# A helical minibinder against a bacterial globin

The target was a globin domain-containing protein from Gammaproteobacteria.

Target sequence: MSTITKTNLKRFQQSLRRISLKQGFYDTFYDHFIAQSDEIAAIFHARDMDQLKGKLKETLQMVEDALMGKPGVVLYLEMLGRIHTRLKVDQRHFEMWKYALLSTIERYDDEYDAEVKMAWEAAIETVVSLMYPESSMVGMAASQ

Starting binder: QESSEERERRRRRLERILEELKEESEREYEKLKERSPDPEVARRFKRFMDSYFDFYRMLIRAAR

Modelled complex:
């Protein structure tokens, strides 16, 4: 079930367009993400940063495609959810990822305000719900 | 503190899990090709999935 309103979708899209024009956005994101824990820093320490930045850019475009209901993206998100579940990806790392993203948007979006923040949060929550569509498994984990 | 041997066993287990998921993904891709009248739908799915498997494979190897 979608959690994003049409108003929040529009605000998300406008914000995404504004930050996509900002040089340094992806570098700052990874700086913020890596700074949150030695564990994350160790995972990302000796990586091709161009590849990592490209992945974030691709991920943000996929978020928009999912919110617009583009065919095939829902299946992709469901598979991504299975990967995270089977690899036992630490929920703390996702929260750190989300915090780094929202912090970086705040810095780079010239029109950032509480409404933009809420739109991004709604977009992320909608994508997470699509990643874990089986309510019996996802709902039980979320209720914790 | 995880030993070097424990890290390598965990890495191999995660790689096996990732390969099983890649096989699942390829089966879903074939179903999508069969059911979708628009070939761009399946192509988009495969492109995203291949990209993410490469990404996670990179992360698992880096965790050594």
């Amino acid at each position: 079930m979608s959690t994003i309103t049409k108003t929040n979708l529009k605000r998300f899209q406008q914000s995404l367009r504004r930050i996509s024009l900002k040089q340094g956005f992806y570098d700052t994101f990874y700086d913020h993400f890596i700074a949150q824990s030695d564990e994350i820093a160790a995972i990302f320490h000796a990586r091709d940063m161009d590849q990592l930045k490209g992945k974030l850019k691709e991920t943000l475009q996929m978020v928009e495609d999912a919110l617009m209901g583009k065919p095939g993206v829902v299946l992709y998100l469901e598979m991504l959810g299975r990967i995270h579940t089977r690899l036992k990806v630490d929920q703390r790392h996702f929260e750190m990822w989300k915090y780094a993203l929202l912090s970086t948007i705040e810095r780079y979006d010239d029109e950032y305000d509480a409404e933009v923040k809420m739109a991004w949060e709604a977009a992320i929550e909608t994508v997470v719900s699509l990643m874990y569509p089986e309510s019996s498994m996802v709902g039980m984990a979320a209720s914790q | 503190q995880e030993s070097s041997e424990e890290r390598e066993r965990r890495r191999r287990r995660l790689e096996r899990i990732l390969e099983e998921l890649k096989e699942e993904s390829e089966r879903e891709y074939e179903k999508l090709k069969e059911r979708s009248p628009d070939p761009e739908v399946a192509r988009r799915f495969k492109r995203f999935m291949d990209s993410y498997f490469d990404f996670y494979r990179m992360l698992i190897r880096a965790a050594r």

All structures and outcomes described here were computed, and none was measured.

The 64-residue binder laid two helices against a largely helical surface. Its first helix ran along the target's Arg82, Ile83, Arg86 and Leu87. Its second stretched from the target's Pro71, across Tyr76 and Met79, to Lys55 and Phe44.

Each mutant was built on the current lead, initially the starting design. Edited residues belong to the binder, and the partners they touch belong to the target.

## R44L, M49T and Y52S

Arg44 hydrogen-bonded to the Pro71 backbone, Met49 touched Tyr76 and Met79, and Tyr52 lay against Lys55, Tyr76 and Leu80 while bonding to Thr59. Set against the starting design, this mutant was predicted to bind far better, and it became the current lead.

Leu44 rested on Gly72 and Val73, Thr49 kept methionine's partners, and Ser52 hydrogen-bonded to Tyr76. Smaller side chains may have let the helix settle around Tyr76, though no edit could be credited alone.

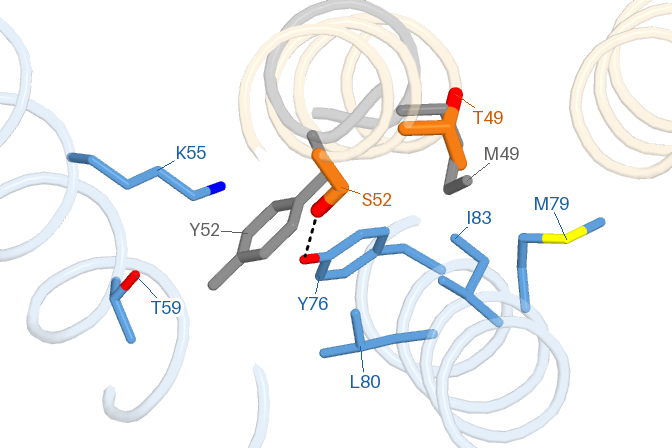
Y52S and M49T near the target's Lys55, Tyr76 and Met79, with old side chains gray, new ones orange and target residues blue. Throughout, dashed lines are the polar contacts of just the one model drawn; a bond that most other predictions lack is treated as absent in the text.

## L14F, T49Y and Y56I

Leu14 touched Leu87, and Thr49 met Tyr76 and Met79. Tyr56 nestled among Ile83, His84 and Leu87, hydrogen-bonding to the histidine. The modelled complex was much looser than the current lead's.

Phe14 retained Leu87, but Tyr49 lost Met79 and Ile56 only grazed its neighbours. Isoleucine probably lacked the reach to fill tyrosine's place.

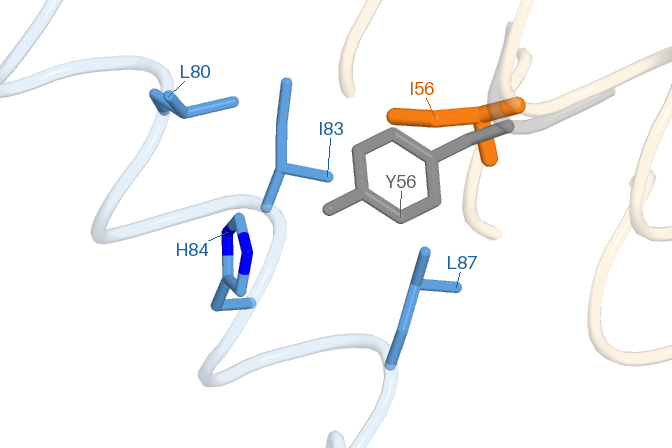
Y56I beside the target's Ile83, His84 and Leu87.

## I17Y, E20D and S51I

Ile17 touched Arg86 and Leu87, Glu20 formed a salt bridge with Arg86, and Ser51 hydrogen-bonded to Lys55 and Glu58. If tested, this mutant would be expected to fall far behind the current lead.

Tyr17 lost Leu87, the shorter Asp20 found no stable partner, and Ile51 could offer no side-chain hydrogen bonds. Leaving charged target groups unpartnered was a plausible cost.

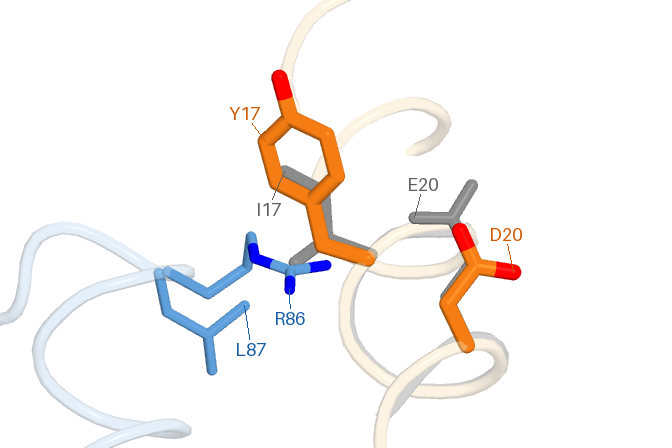
I17Y and E20D near the target's Arg86 and Leu87.

## S25E, S52N and Y56F

Ser25 touched Met79, while Ser52 and Tyr56 hydrogen-bonded to Tyr76 and His84, respectively. Together, the edits seemed to hurt predicted binding badly.

Asn52 bonded to both Lys55 and Tyr76, but Phe56 lost His84, and Glu25 put a charge against nonpolar Met79. Either drawback could have outweighed the added bond.

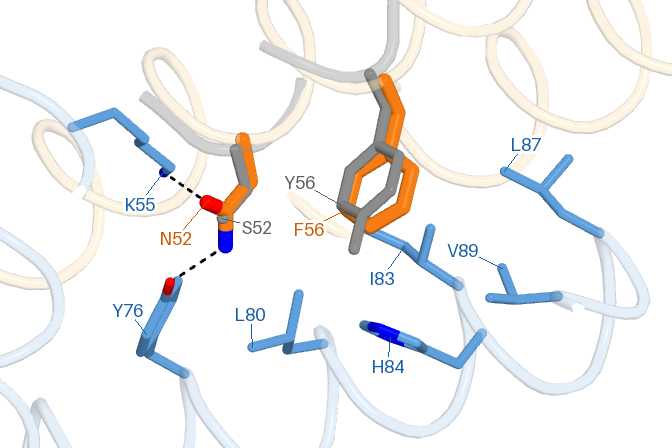
Y56F and S52N among the target's Lys55, Tyr76, Ile83 and His84.

## E28L, T49A and F55N

Glu28 brushed Leu75, Thr49 met Tyr76 and Met79, and Phe55 lay along Lys55. Against the current lead, computed binding was far inferior.

Leu28 found no lasting partner, Ala49 barely reached Tyr76, and Asn55 exchanged packing for a hydrogen bond to Lys55. That bond probably could not repay the lost nonpolar contact.

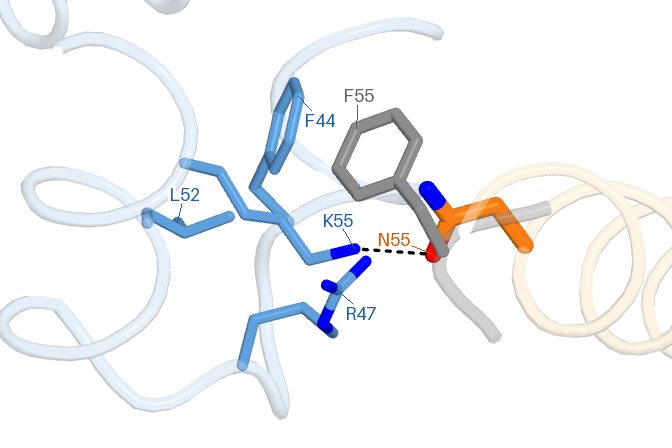
F55N beside the target's Leu52 and Lys55.

## I17V, E20Y and E24N

Ile17 touched Arg86 and Leu87, Glu20 paired with Arg86, and Glu24 paired with Arg82 and Arg86. The resulting complex was predicted to be much looser.

Val17 kept only Leu87. Tyr20 and Asn24 both reached Ile83, but the salt bridges were gone, suggesting that this arginine-bearing stretch preferred acidic partners.

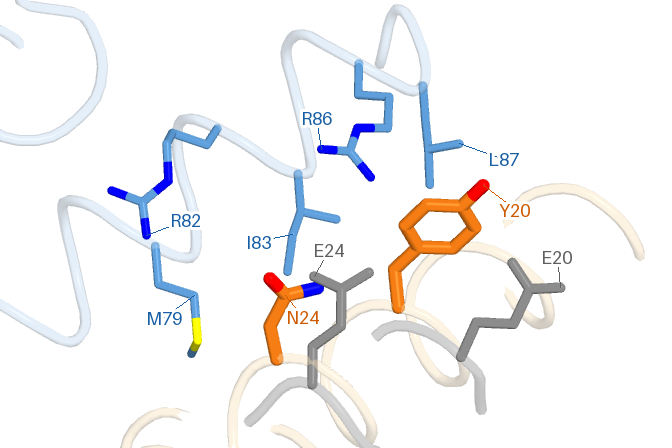
E20Y and E24N facing the target's Arg82, Ile83 and Arg86.

## R47Y, T49I and S52D

Arg47 formed a salt bridge with Glu58, Thr49 touched Tyr76 and Met79, and Ser52 bonded to Tyr76. The model placed this mutant behind the current lead.

Tyr47 hydrogen-bonded to Glu58, Ile49 kept threonine's partners, and Asp52 added a salt bridge to Lys55. Losing the Glu58 charge pair, or adding bulk at position 49, may have offset that gain.

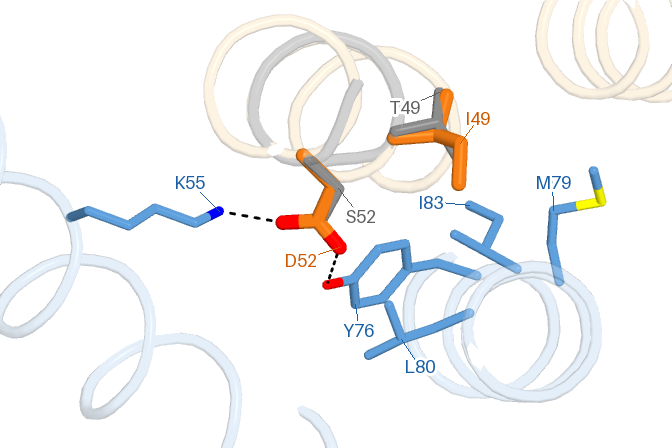
S52D and T49I near the target's Lys55, Tyr76 and Met79.

## F48Y, Y56I and M58G

Phe48 sat among Glu58, Met62, Val73 and Tyr76, Tyr56 bonded to His84, and Met58 touched Arg47. The combination appeared neutral for predicted binding and was not carried forward.

Tyr48 preserved the ring's contacts and added a hydrogen bond to Asp65, while Ile56 and Gly58 scarcely met the target. A gain may have cancelled the losses.

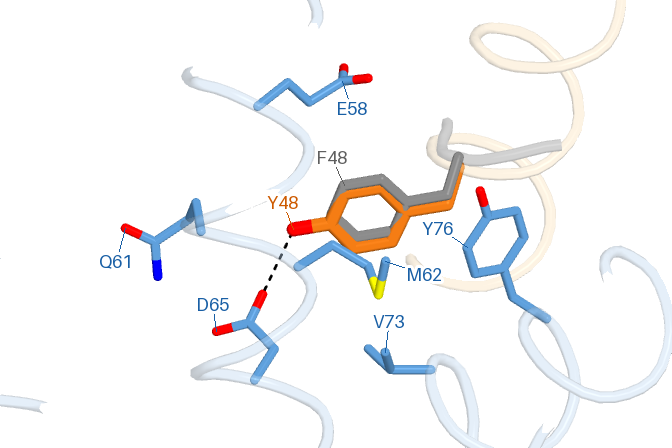
F48Y among the target's Met62, Asp65, Val73 and Tyr76.

## E24I, Y56V and A62Q

Glu24 paired with Arg82 and Arg86, Tyr56 lay among Ile83, His84 and Leu87, and Ala62 touched Arg47. Compared with the current lead, predicted binding was far poorer.

Ile24 met Met79 and Ile83, and Gln62 bonded to Asp48, but Val56 made no stable contact. The new interactions apparently could not replace the salt bridges and the aromatic ring.

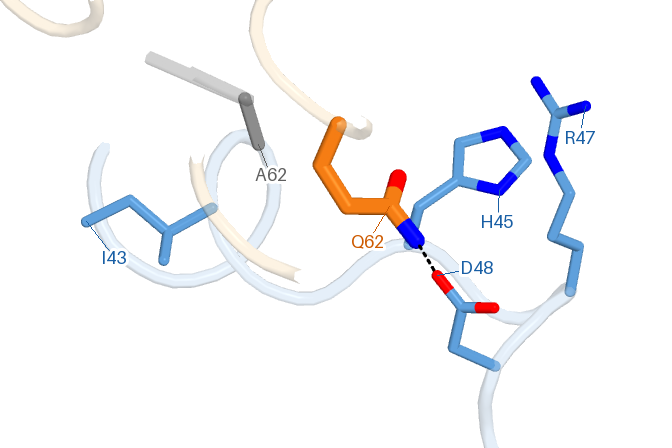
A62Q near the target's Arg47 and Asp48.

## L14H, L32V and Y56Q

Leu14 touched Leu87, Leu32 touched Leu75, and Tyr56 bonded to His84. The computed complex was much looser than the current lead's.

His14 and Val32 kept their partners. Gln56 reached Ile83 and Leu87 but missed His84, so a flexible amide seemed a poor substitute for tyrosine.

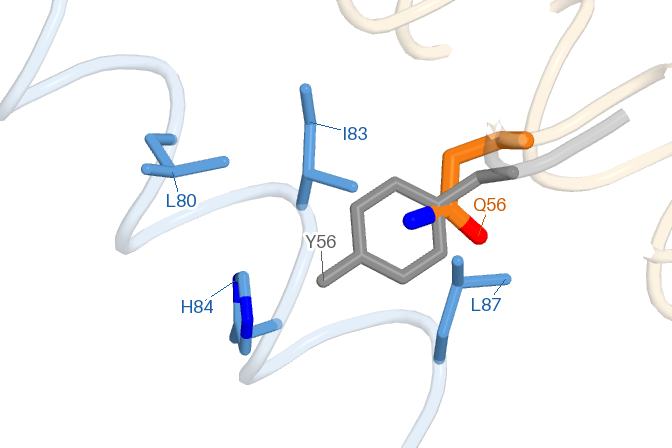
Y56Q beside the target's Ile83, His84 and Leu87.

## V41M, F48H and F55K

Val41 touched Pro71, Phe48 sat among Glu58, Met62, Val73 and Tyr76, and Phe55 lay along Lys55. In a test, this mutant would be expected to trail by a wide margin.

Met41 retained Pro71, but His48 kept only Met62 and Tyr76. The binder's new Lys55 made no lasting contact, perhaps repelled by the target's own Lys55.

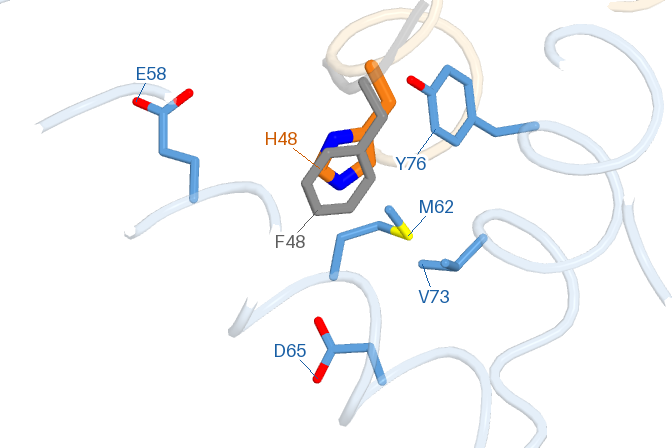
F48H near the target's Met62, Val73 and Tyr76.

## V41A, S52N and Y56I

Val41 rested on Pro71, Ser52 bonded to Tyr76, and Tyr56 bonded to His84. These edits seemed to weaken predicted binding.

Ala41 still touched Pro71, Asn52 met Tyr76 without bonding, and Ile56 only skimmed Ile83 and Leu87. The missing hydrogen bonds and thinner packing were likely contributors.

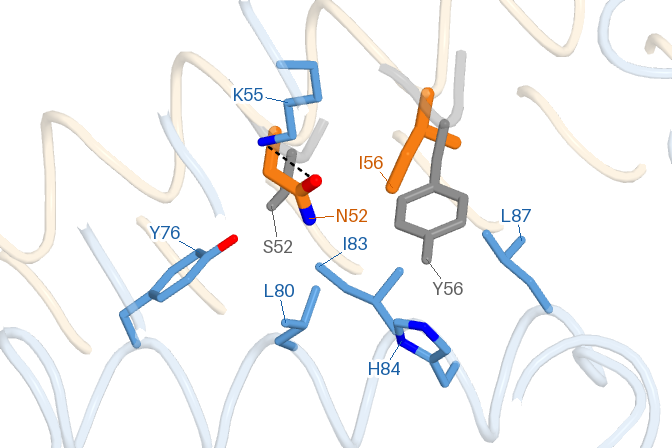
S52N and Y56I near the target's Tyr76, His84 and Leu87.

## L14V, E28Q and F48Q

Leu14 touched Leu87, Glu28 grazed Leu75, and Phe48 occupied the patch around Met62. Beside the current lead, modelled binding was inferior.

Val14 retained Leu87, and Gln28 made only glancing contacts. Like histidine, Gln48 lost Glu58 and Val73, suggesting that the patch favored a more hydrophobic side chain.

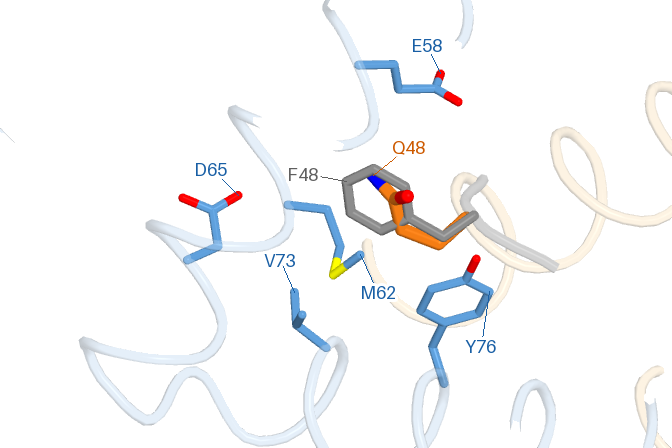
F48Q near the target's Glu58, Met62, Val73 and Tyr76.

## Q1S, F48Y and S52D

Gln1 had no stable partner, Phe48 occupied the Met62 patch, and Ser52 bonded to Tyr76. The predicted complex was about as tight as the current lead's, and the lead stayed.

Ser1 remained free, Tyr48 bonded to Asp65, and Asp52 paired with Lys55. The contacts did not explain why these additions brought no gain.

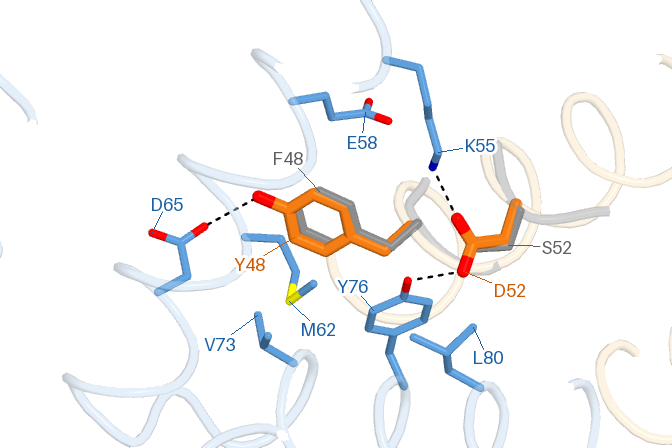
F48Y and S52D near the target's Lys55, Asp65 and Tyr76.

## F48L, S52T and F55L

Phe48 filled the Met62 patch, Ser52 bonded to Tyr76, and Phe55 lay along Lys55. If tested, this mutant would be expected to finish level with the current lead, which was retained.

Both leucines kept the phenylalanines' partners, and Thr52 bonded to Lys55 and Tyr76. Hydrophobic bulk apparently mattered more than aromaticity at positions 48 and 55.

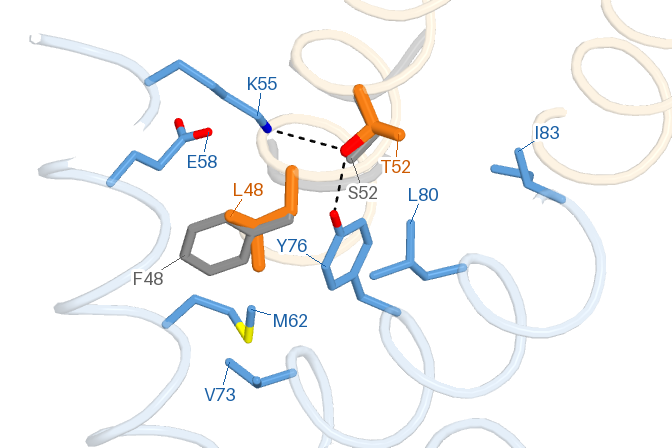
F48L and S52T near the target's Lys55, Met62 and Tyr76.

## V41A, F45Y and F48Y

Val41 touched Pro71, Phe45 lay on Leu75 and Tyr76, and Phe48 filled the Met62 patch. The edits seemed to help predicted binding, and this mutant became the current lead.

Ala41 and Tyr45 kept their partners, while Tyr48 bonded to Asp65. Elsewhere, the binder's Leu21 and Glu24 gained Met79, although Glu24 released Arg86. The Asp65 bond plausibly helped, but it had also appeared in mutants that merely tied.

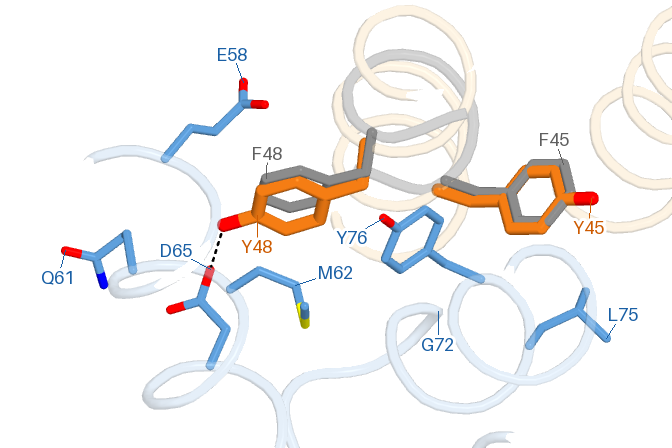
F48Y and F45Y near the target's Met62, Asp65, Leu75 and Tyr76.

## Q1S, R12E and L14K

Gln1 and Arg12 had no stable partners, and Leu14 touched Leu87. Predicted binding was indistinguishable from the current lead's, and the edits were set aside.

Ser1 and Glu12 stayed clear of the target. Lys14 still met Leu87, probably through the hydrocarbon part of its side chain.

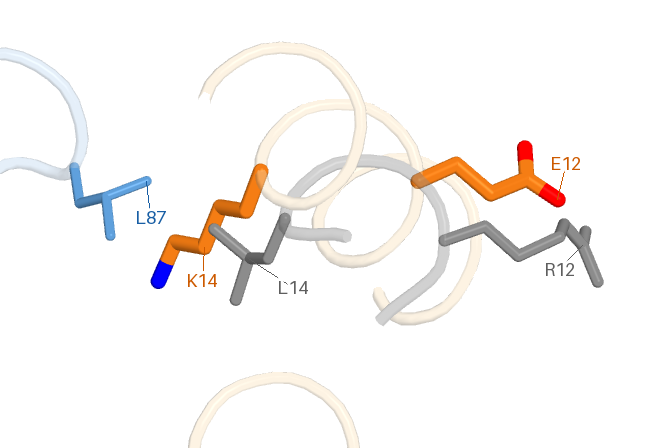
L14K and R12E with the target's Leu87.

## L14K, S25A and D38N

Leu14 touched Leu87, Ser25 touched Met79, and Asp38 rested on Pro71. The modelled complex was about as tight as before, so the current lead stood.

Lys14 again held Leu87, while Ala25 and Asn38 only brushed their partners, suggesting that those two contacts contributed little.

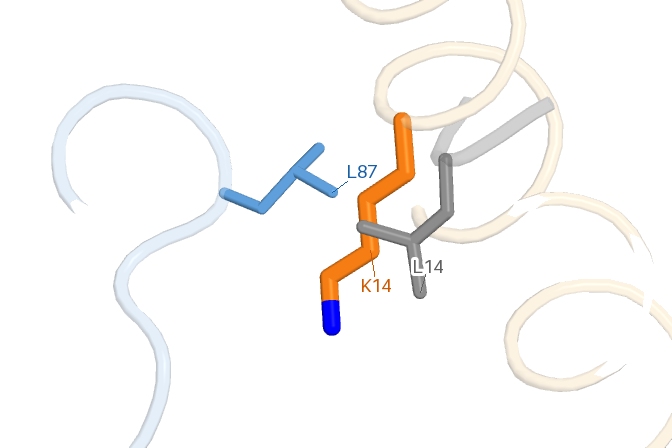
L14K beside the target's Leu87.

## E28Q, S52E and F53I

In the current lead, Glu28 paired with Arg82, Ser52 bonded to Tyr76, and Phe53 covered Met79 and Ile83. This mutant was predicted to come out behind.

Glu52 gained a salt bridge to Lys55, but Gln28 lost Arg82 and Ile53 had no stable partner. Those losses probably outweighed the new charge pair.

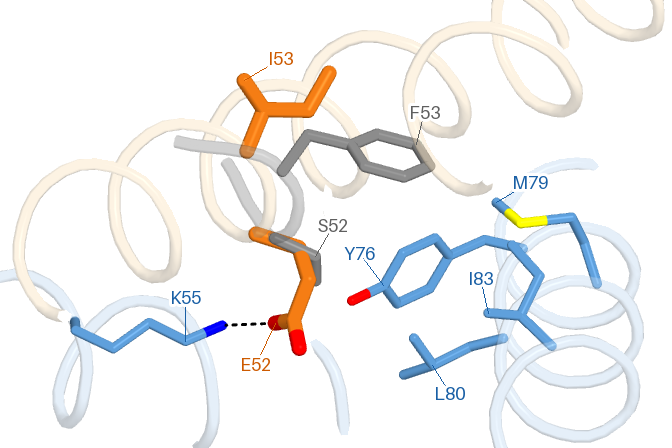
S52E and F53I near the target's Lys55, Tyr76, Met79 and Ile83.

## The final design

The best design carried R44L, M49T and Y52S, followed by V41A, F45Y and F48Y. It was predicted to bind far better than the starting design, with a confidently modelled interface.

Final binder: QESSEERERRRRRLERILEELKEESEREYEKLKERSPDPEAARLYKRYTDSSFDFYRMLIRAAR

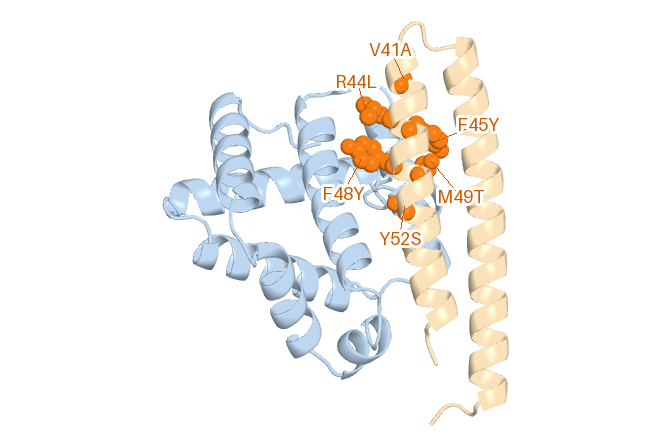
The final complex, with the target pale blue, the binder pale orange and side chains that differ from the start as orange spheres.

## What this target wants from a binder

Because edits came in groups, the preferences of single positions remain inferences. On the binder's second helix, the predictions favored hydrophobic bulk at 48, with tyrosine also reaching the target's Asp65. They favored tyrosine at 56 against the target's Ile83, His84 and Leu87, since no replacement kept the His84 bond and only one such mutant drew level.

Around the target's Tyr76, the favored arrangement was compact, with threonine at binder position 49 and a small polar residue at 52. Leucine at 44, aromatic rings at 45 and 53, and phenylalanine or leucine at 55 completed the nonpolar face. At the edges, the predictions favored binder glutamates at 20, 24 and 28 facing the target's Arg82 and Arg86, and the binder's Arg47 and Ser51 facing the target's Glu58.

The predictions argued against histidine or glutamine at binder position 48, asparagine or lysine at 55, and giving up established packing or salt bridges for a new contact elsewhere.